Student: Here are a NUDIX domain-containing protein from a Clostridiaceae bacterium and a starting nanobody.

Target: MIKVTFHSDTEVDEKNLIIAIIASIYNKKWVFCKHSKRGTFEMPAGRREKNESIENTARRELYEETGATKFDLYPVSVYSVIENHQTNYGKLFFADIKVMKRIPEGSEMDFIILSDNLPEKLTYEYIQTKLFEKALEYAISNSFISS

Nanobody: QVQLVESGGGSVQAGGSLRLSCAASGNTSILENVGWFRQAPGKEREGVAALIPINGVTYYADSVKGRFTVSLDNAKNTVYLQMNSLKPEDTALYYCAATTAIPGPRWTRQEFWAYWGQGTQVTVSA

A model of the two together, with the target as the first chain:
Amino acid sequence: MIKVTFHSDTEVDEKNLIIAIIASIYNKKWVFCKHSKRGTFEMPAGRREKNESIENTARRELYEETGATKFDLYPVSVYSVIENHQTNYGKLFFADIKVMKRIPEGSEMDFIILSDNLPEKLTYEYIQTKLFEKALEYAISNSFISS
Amino acid sequence: QVQLVESGGGSVQAGGSLRLSCAASGNTSILENVGWFRQAPGKEREGVAALIPINGVTYYADSVKGRFTVSLDNAKNTVYLQMNSLKPEDTALYYCAATTAIPGPRWTRQEFWAYWGQGTQVTVSA
């Protein structure tokens, strides 16, 4: 059983946030990446590195996986995933990408797609669906996307 | 439904130039990202160039850099491959391909490209 829960920023110490995930738009369409090995789509995401803030993780991963060099980044929510008696914490961001350049050399991403909706073949489908829905609510509420 | 149509192939002497064109029949609004590939007799099909109009990114195979240029004419919804300083090694059947996905550094992987033309022959004599 997988459970996704959203938390206030004060409930979880930043040092326990191990993953940043970024629901991103470019030209009003959502950005999804296709991983070279998994064959499925995912929102840009990655693990926090030593001595890195979770926000800087989000900025770094967004660039590394999409080639985005100019964007506005907004925190949406801390979240937890409970699976097999383990709890992992992450932070969900929303990004409004202004400038996208080449996907960097060395990226694990084969390509990206721009989509109006969630793609059908998602990595960790349940988790990403919950996170995307939260980010979509944020984007609509803040007038980045029309409903 | 959608078919890509290449044109502009032909025979030319080494050192010459040709310009290939790629257009979509039926609905030109789906020409988003375009790649050029080629296949010489007895060889595997290889990537030549790609154009991603939304951000202006281009890719070129090392063997053609500085000699070939990919471009888009928005008014005609046509992508061109300008081939200068042609060599006998450039002799091949040239294909255009299109996709709505934005390719990265591995743009030459053919499975990323959803639509393919039937090819136009380029022959470069010594």

Numbering each chain sequentially, how does the design sit?

Tutor: Every structure and outcome here is a computer prediction, not a measurement. The binder's CDR2 loop rests against target Tyr26 and Met100 to Arg102. Its CDR3 makes backbone hydrogen bonds with target Asp110 and Ile112, covers nearby hydrophobic side chains, and reaches that aspartate with Arg106 and Arg109.

Student: The first round edits the binder with isoleucine in place of Val57 and histidine in place of Arg109. What happens?

Tutor: Val57 lies against target Lys101 and Arg102, while Arg109 forms a salt bridge with target Asp110. The predicted effect is negative. Ile57 keeps only the arginine contact, and His109 merely grazes the aspartate. Shorter and mostly neutral, histidine is probably a poor partner for that charge.

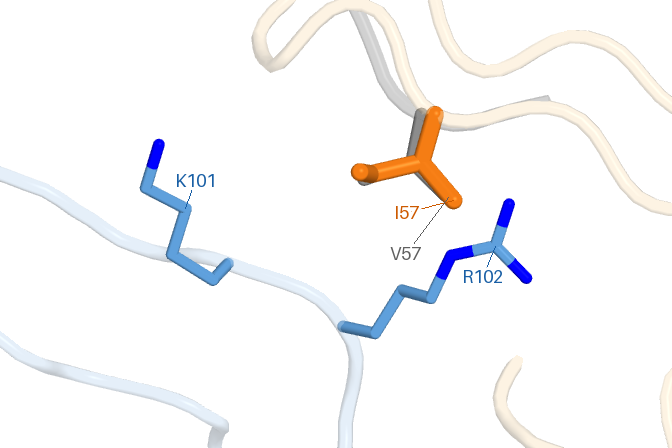
Isoleucine in place of Val57 near target Lys101 and Arg102, with the old side chain gray, the new orange and the target blue. Each close-up shows one of several predicted models, with close polar atoms joined by dashes; the text goes by what most predictions agree on, which may be fewer bonds.

Student: What about isoleucine in place of Tyr59, with arginine in place of Phe112?

Tutor: Tyr59 leans on target Arg102, and Phe112 on target Asp110 and Phe111. This is predicted to weaken binding greatly. No reliable pose emerges, perhaps because both aromatic surfaces are gone.

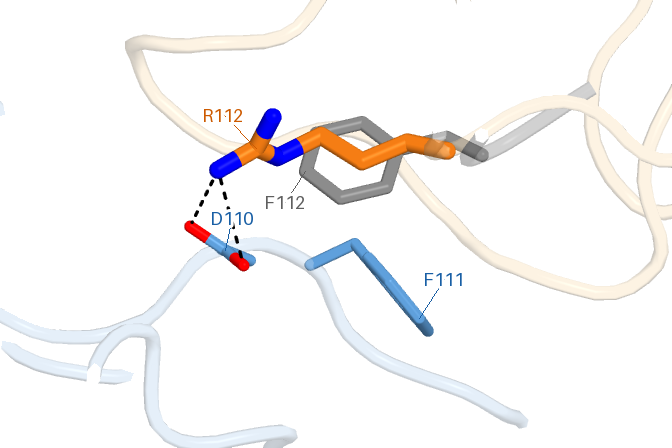
Arginine in place of Phe112, beside target Asp110 and Phe111.

Student: And asparagine in place of Gly104, with leucine in place of Phe112?

Tutor: Gly104 bonds backbone to backbone with target Asp110, which Phe112 also touches, along with target Phe111. The variant scores far below the best design so far. Its placement is uncertain; the loop may need glycine's unusual backbone freedom, the ring, or both.

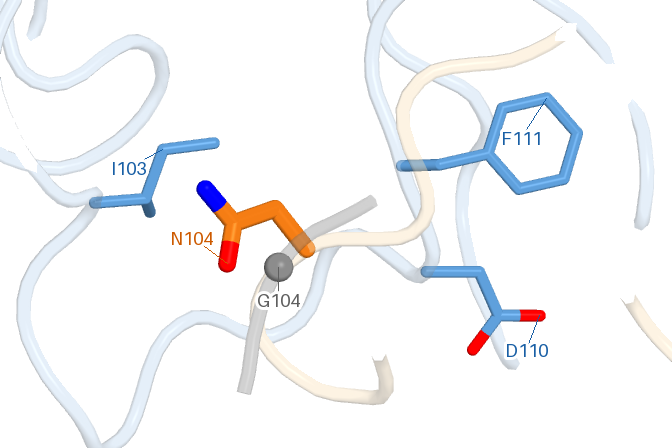
Asparagine in place of Gly104, near target Ile103, Asp110 and Phe111.

Student: How about tryptophan in place of Val57 and asparagine in place of Pro103?

Tutor: Val57 meets target Lys101 and Arg102; Pro103 only brushes target Ile103, Asp110 and Phe111. The pair is predicted to be very damaging. Without a trustworthy pose, I can only suggest that tryptophan is too bulky or asparagine too polar.

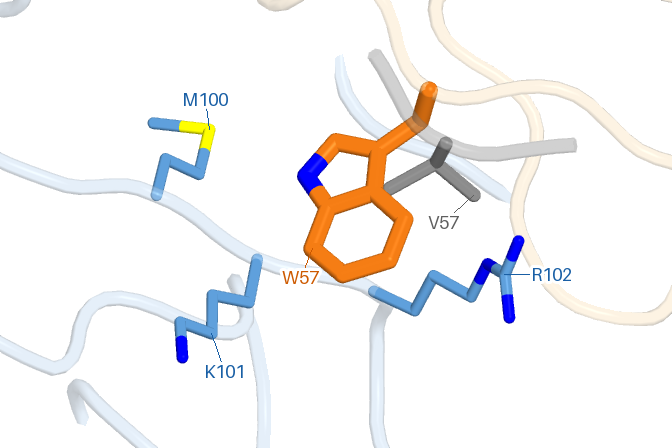
Tryptophan in place of Val57, near target Met100, Lys101 and Arg102.

Student: Then phenylalanine in place of Val57 and threonine in place of Pro105?

Tutor: Alongside Val57's contacts with target Lys101 and Arg102, this involves Pro105, which sits on target Ile103 and Glu105. The predicted effect is strongly negative, and the complex is poorly defined. A ring might crowd position 57, while losing proline might loosen CDR3.

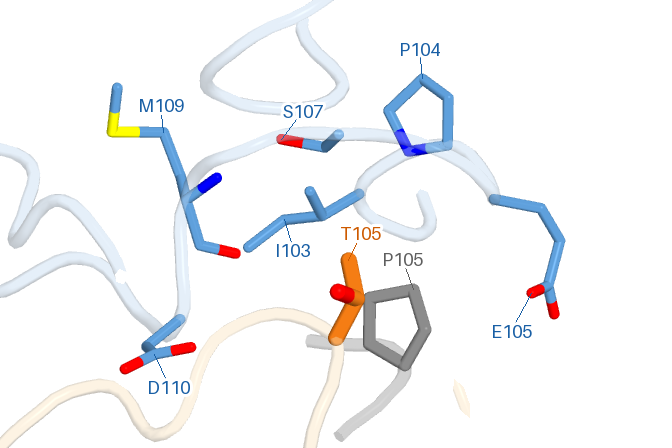
Threonine in place of Pro105, overlaid on the earlier pose near target Ile103 and Glu105.

Student: What of proline in place of Ile54 and phenylalanine in place of Ile102?

Tutor: Ile54 contacts target Tyr26. Ile102 pairs its backbone with target Ile112 and nestles against that residue and target Leu114. Binding is predicted to weaken sharply, with no dependable pose. Proline could distort CDR2, or phenylalanine could fit its hydrophobic patch badly.

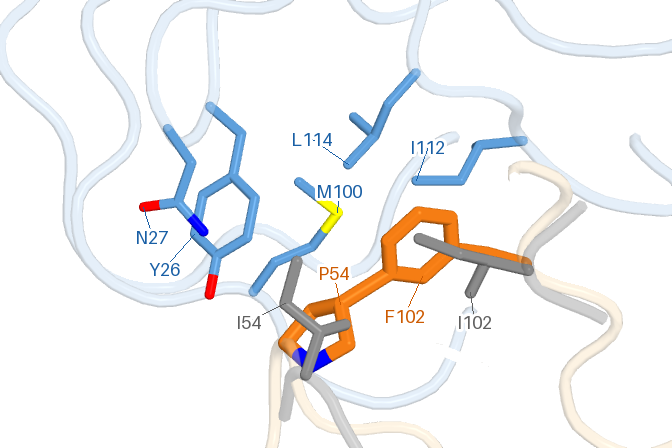
Proline in place of Ile54 and phenylalanine in place of Ile102, near target Tyr26, Ile112 and Leu114.

Student: Suppose we have tyrosine in place of Pro103 and serine in place of Pro105?

Tutor: Pro103 skims target Ile103, Asp110 and Phe111; Pro105 rests on target Ile103 and Glu105. This scores far below the best design so far. Tyr103 settles against target Phe111, but Ser105 hardly reaches the glutamate. Despite added packing by binder Ile54 and Arg106, the binder loses Gly104's hydrogen bond, Arg109's salt bridge and Phe112's contact with target Phe111. Removing both prolines may reshape the loop.

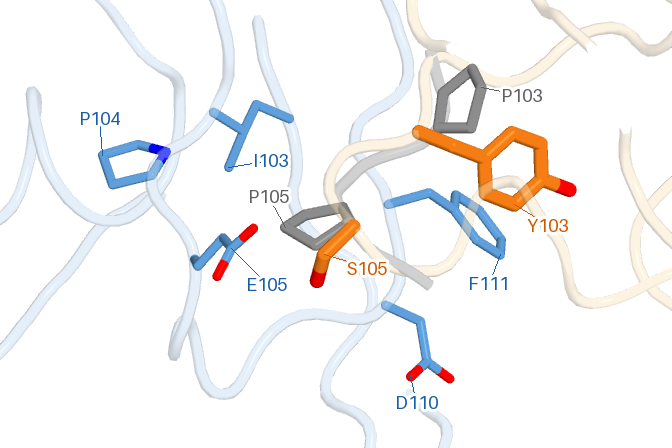
Tyrosine in place of Pro103 and serine in place of Pro105, near target Ile103, Glu105 and Phe111.

Student: And leucine in place of Val34, with arginine in place of Ala101?

Tutor: Val34, in CDR1, has no consistent target contact, while Ala101 touches target Phe111. These edits are predicted to strengthen binding, and both carry forward. Leu34 stays off the interface, Arg101 lies against the same ring, and binder Ile54 gains target Asn27. Arginine's long side chain may cover the ring better, though leucine could help from within.

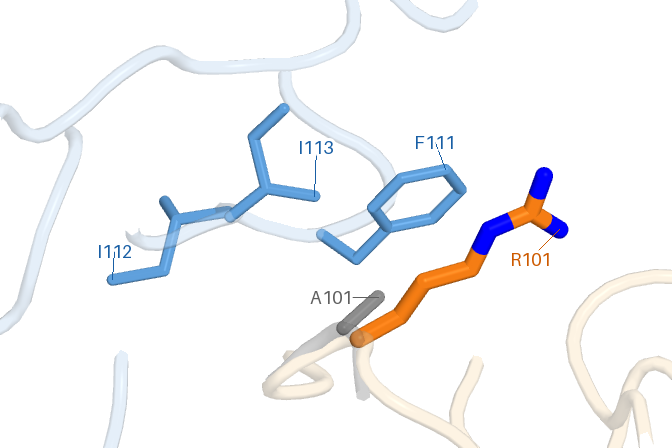
Arginine in place of Ala101, near target Phe111, Ile112 and Ile113.

Student: From that design, what about glutamine in place of Thr58 and aspartate in place of Tyr59?

Tutor: Both old residues engage target Arg102, Thr58 through a backbone hydrogen bond and Tyr59 by packing. The predicted effect is negative. Asp59 keeps contact and adds a salt bridge, and binder Ile52 and Pro103 also reach that arginine. However, Gln58 disengages, and binder Arg106 loses its bond to target Ser107. An exposed salt bridge may not repay those losses.

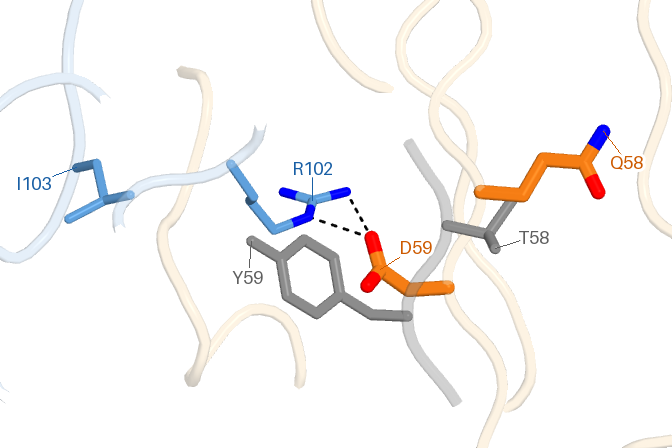
Glutamine in place of Thr58 and aspartate in place of Tyr59, near target Arg102 and Ile103.

Student: How do lysine in place of Asn55 and histidine in place of Arg101 fare?

Tutor: Asn55 hydrogen-bonds to the backbone of target Met100, and Arg101 covers target Phe111. The change is predicted to be severely damaging, leaving the pose unresolved. Lysine may forfeit that bond while bringing positive charge near target Lys101, but histidine could also contribute.

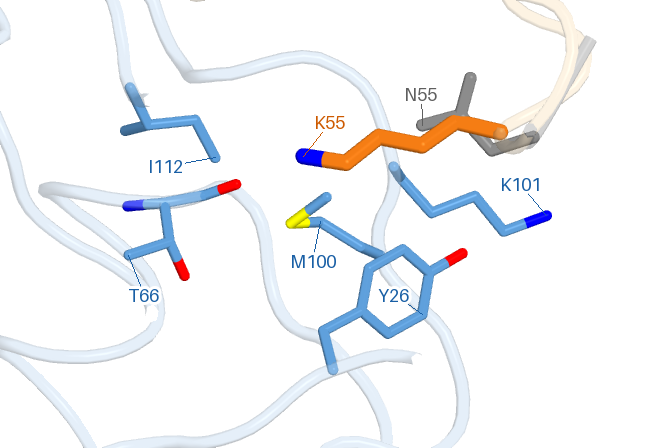
Lysine in place of Asn55, overlaid on the earlier pose near target Tyr26, Met100 and Lys101.

Student: And serine in place of Arg101, with leucine in place of Ile102?

Tutor: Arg101 contacts target Phe111; Ile102 holds target Ile112 and Leu114. The result scores far below the best design so far and has no convincing placement. Serine offers the ring little surface, and leucine lacks the branching near the backbone that suits strand pairing. Either might matter.

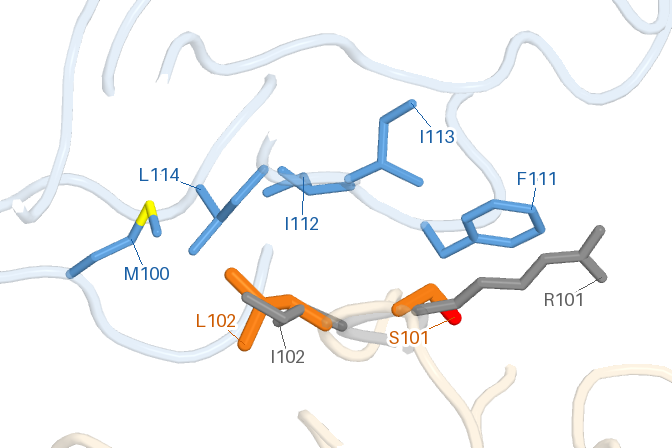
Serine in place of Arg101 and leucine in place of Ile102, near target Phe111, Ile112 and Leu114.

Student: What about alanine in place of Val57 and tyrosine in place of Phe112?

Tutor: Val57 abuts target Lys101 and Arg102, and Phe112 abuts target Asp110 and Phe111. This is predicted to weaken binding substantially. Tyr112 keeps both contacts and adds a hydrogen bond to the aspartate, but Ala57 scarcely meets the arginine, and binder Ile54 leaves target Asn27. Thinner CDR2 packing may be responsible, though the new hydroxyl could carry a cost too.

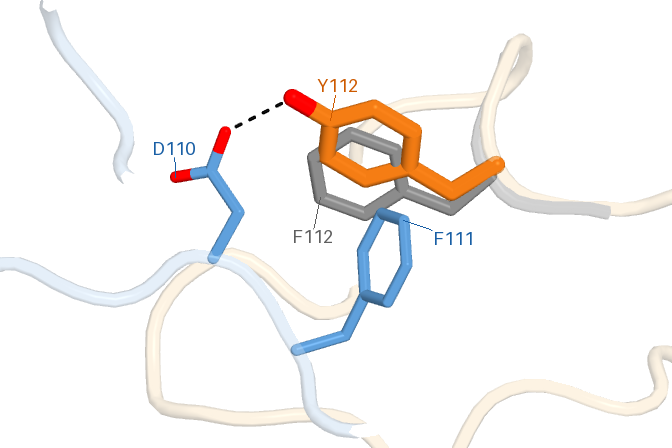
Tyrosine in place of Phe112, beside target Asp110 and Phe111.

Student: Then glutamate in place of Ile54 and lysine in place of Tyr59?

Tutor: Ile54 rests on target Tyr26 and Asn27, and Tyr59 on target Arg102. The predicted effect is heavily negative, with no credible pose. Glutamate would put charge at a hydrophobic contact, and lysine could repel the arginine.

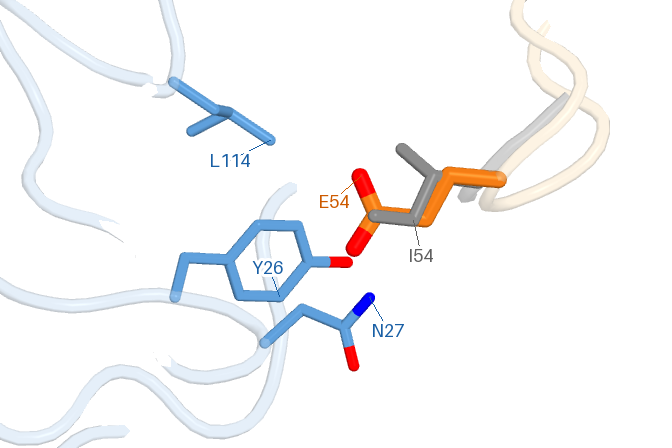
Glutamate in place of Ile54, overlaid on the earlier pose near target Tyr26 and Asn27.

Student: And alanine in place of Val57, with arginine in place of Phe112?

Tutor: Again, Val57 touches target Lys101 and Arg102, and Phe112 target Asp110 and Phe111. The combination is predicted to be highly damaging, and its position is unclear. Both edits remove hydrophobic surface, which attraction to the aspartate apparently cannot offset.

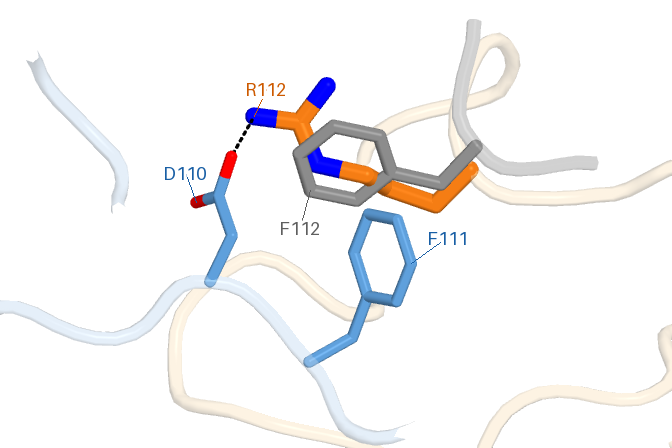
Arginine in place of Phe112, with target Asp110 and Phe111.

Student: What of threonine in place of Asn33 and alanine in place of Gln110?

Tutor: Neither old residue makes lasting contact with the target. The pair is predicted to be advantageous and joins the best design so far. The new residues also stay clear of the target, so contacts don't explain the gain.

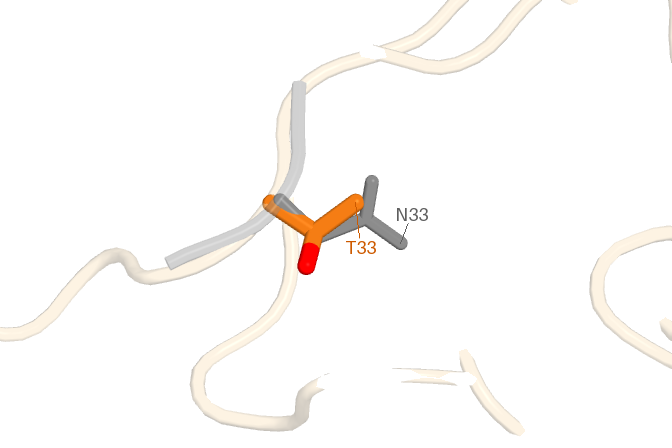
Threonine in place of Asn33, with no target residue close enough to draw.

Student: Building on that, leucine in place of Glu32 and leucine in place of Pro103?

Tutor: Glu32 just grazes target Leu114, as Pro103 does target Ile103, Asp110 and Phe111. This scores above the best design so far, and both edits stay. Leu32 now presses against target Leu114, and Leu103 against target Phe111. The added hydrophobic packing probably outweighs losing binder Gly104's hydrogen bond and binder Ile54's contact with target Asn27.

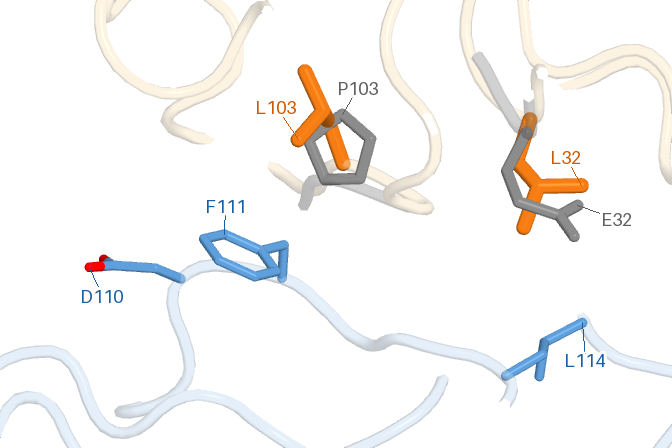
Leucine in place of both Glu32 and Pro103, near target Asp110, Phe111 and Leu114.

Student: Which design is best overall?

Tutor: That one, carrying Leu32, Thr33, Leu34, Arg101, Leu103 and Ala110. It scores far above the start, with a confidently predicted interface.

Its sequence: QVQLVESGGGSVQAGGSLRLSCAASGNTSILLTLGWFRQAPGKEREGVAALIPINGVTYYADSVKGRFTVSLDNAKNTVYLQMNSLKPEDTALYYCAATTRILGPRWTRAEFWAYWGQGTQVTVSA

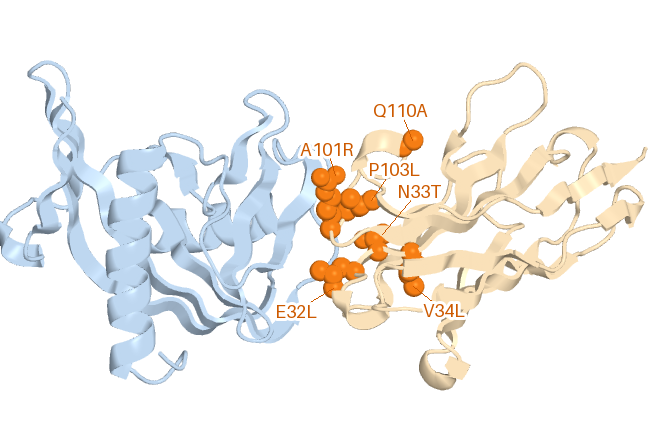
The final complex, target pale blue and binder pale orange, with changed side chains as orange spheres.

Student: So what does this target want from a binder?

Tutor: Edits come in pairs, so individual preferences remain inferences. The predictions favor covering target Phe111 with binder Arg101, Leu103 and Phe112, and target Leu114 with binder Leu32 and Ile102, whose backbone also pairs with target Ile112. They favor keeping binder Gly104 and Pro105 in the loop, with Arg106 and Arg109 supplying positive charge to target Asp110.

In CDR2, they favor hydrophobic Ile54 against target Tyr26, Asn55 bonding to target Met100's backbone, and compact Val57, Thr58 and aromatic Tyr59 around target Arg102. They argue against resizing binder Val57, replacing Ile54, Ile102 or Phe112, putting lysine at binder positions 55 or 59, and trading established contacts for a new salt bridge or hydrogen bond.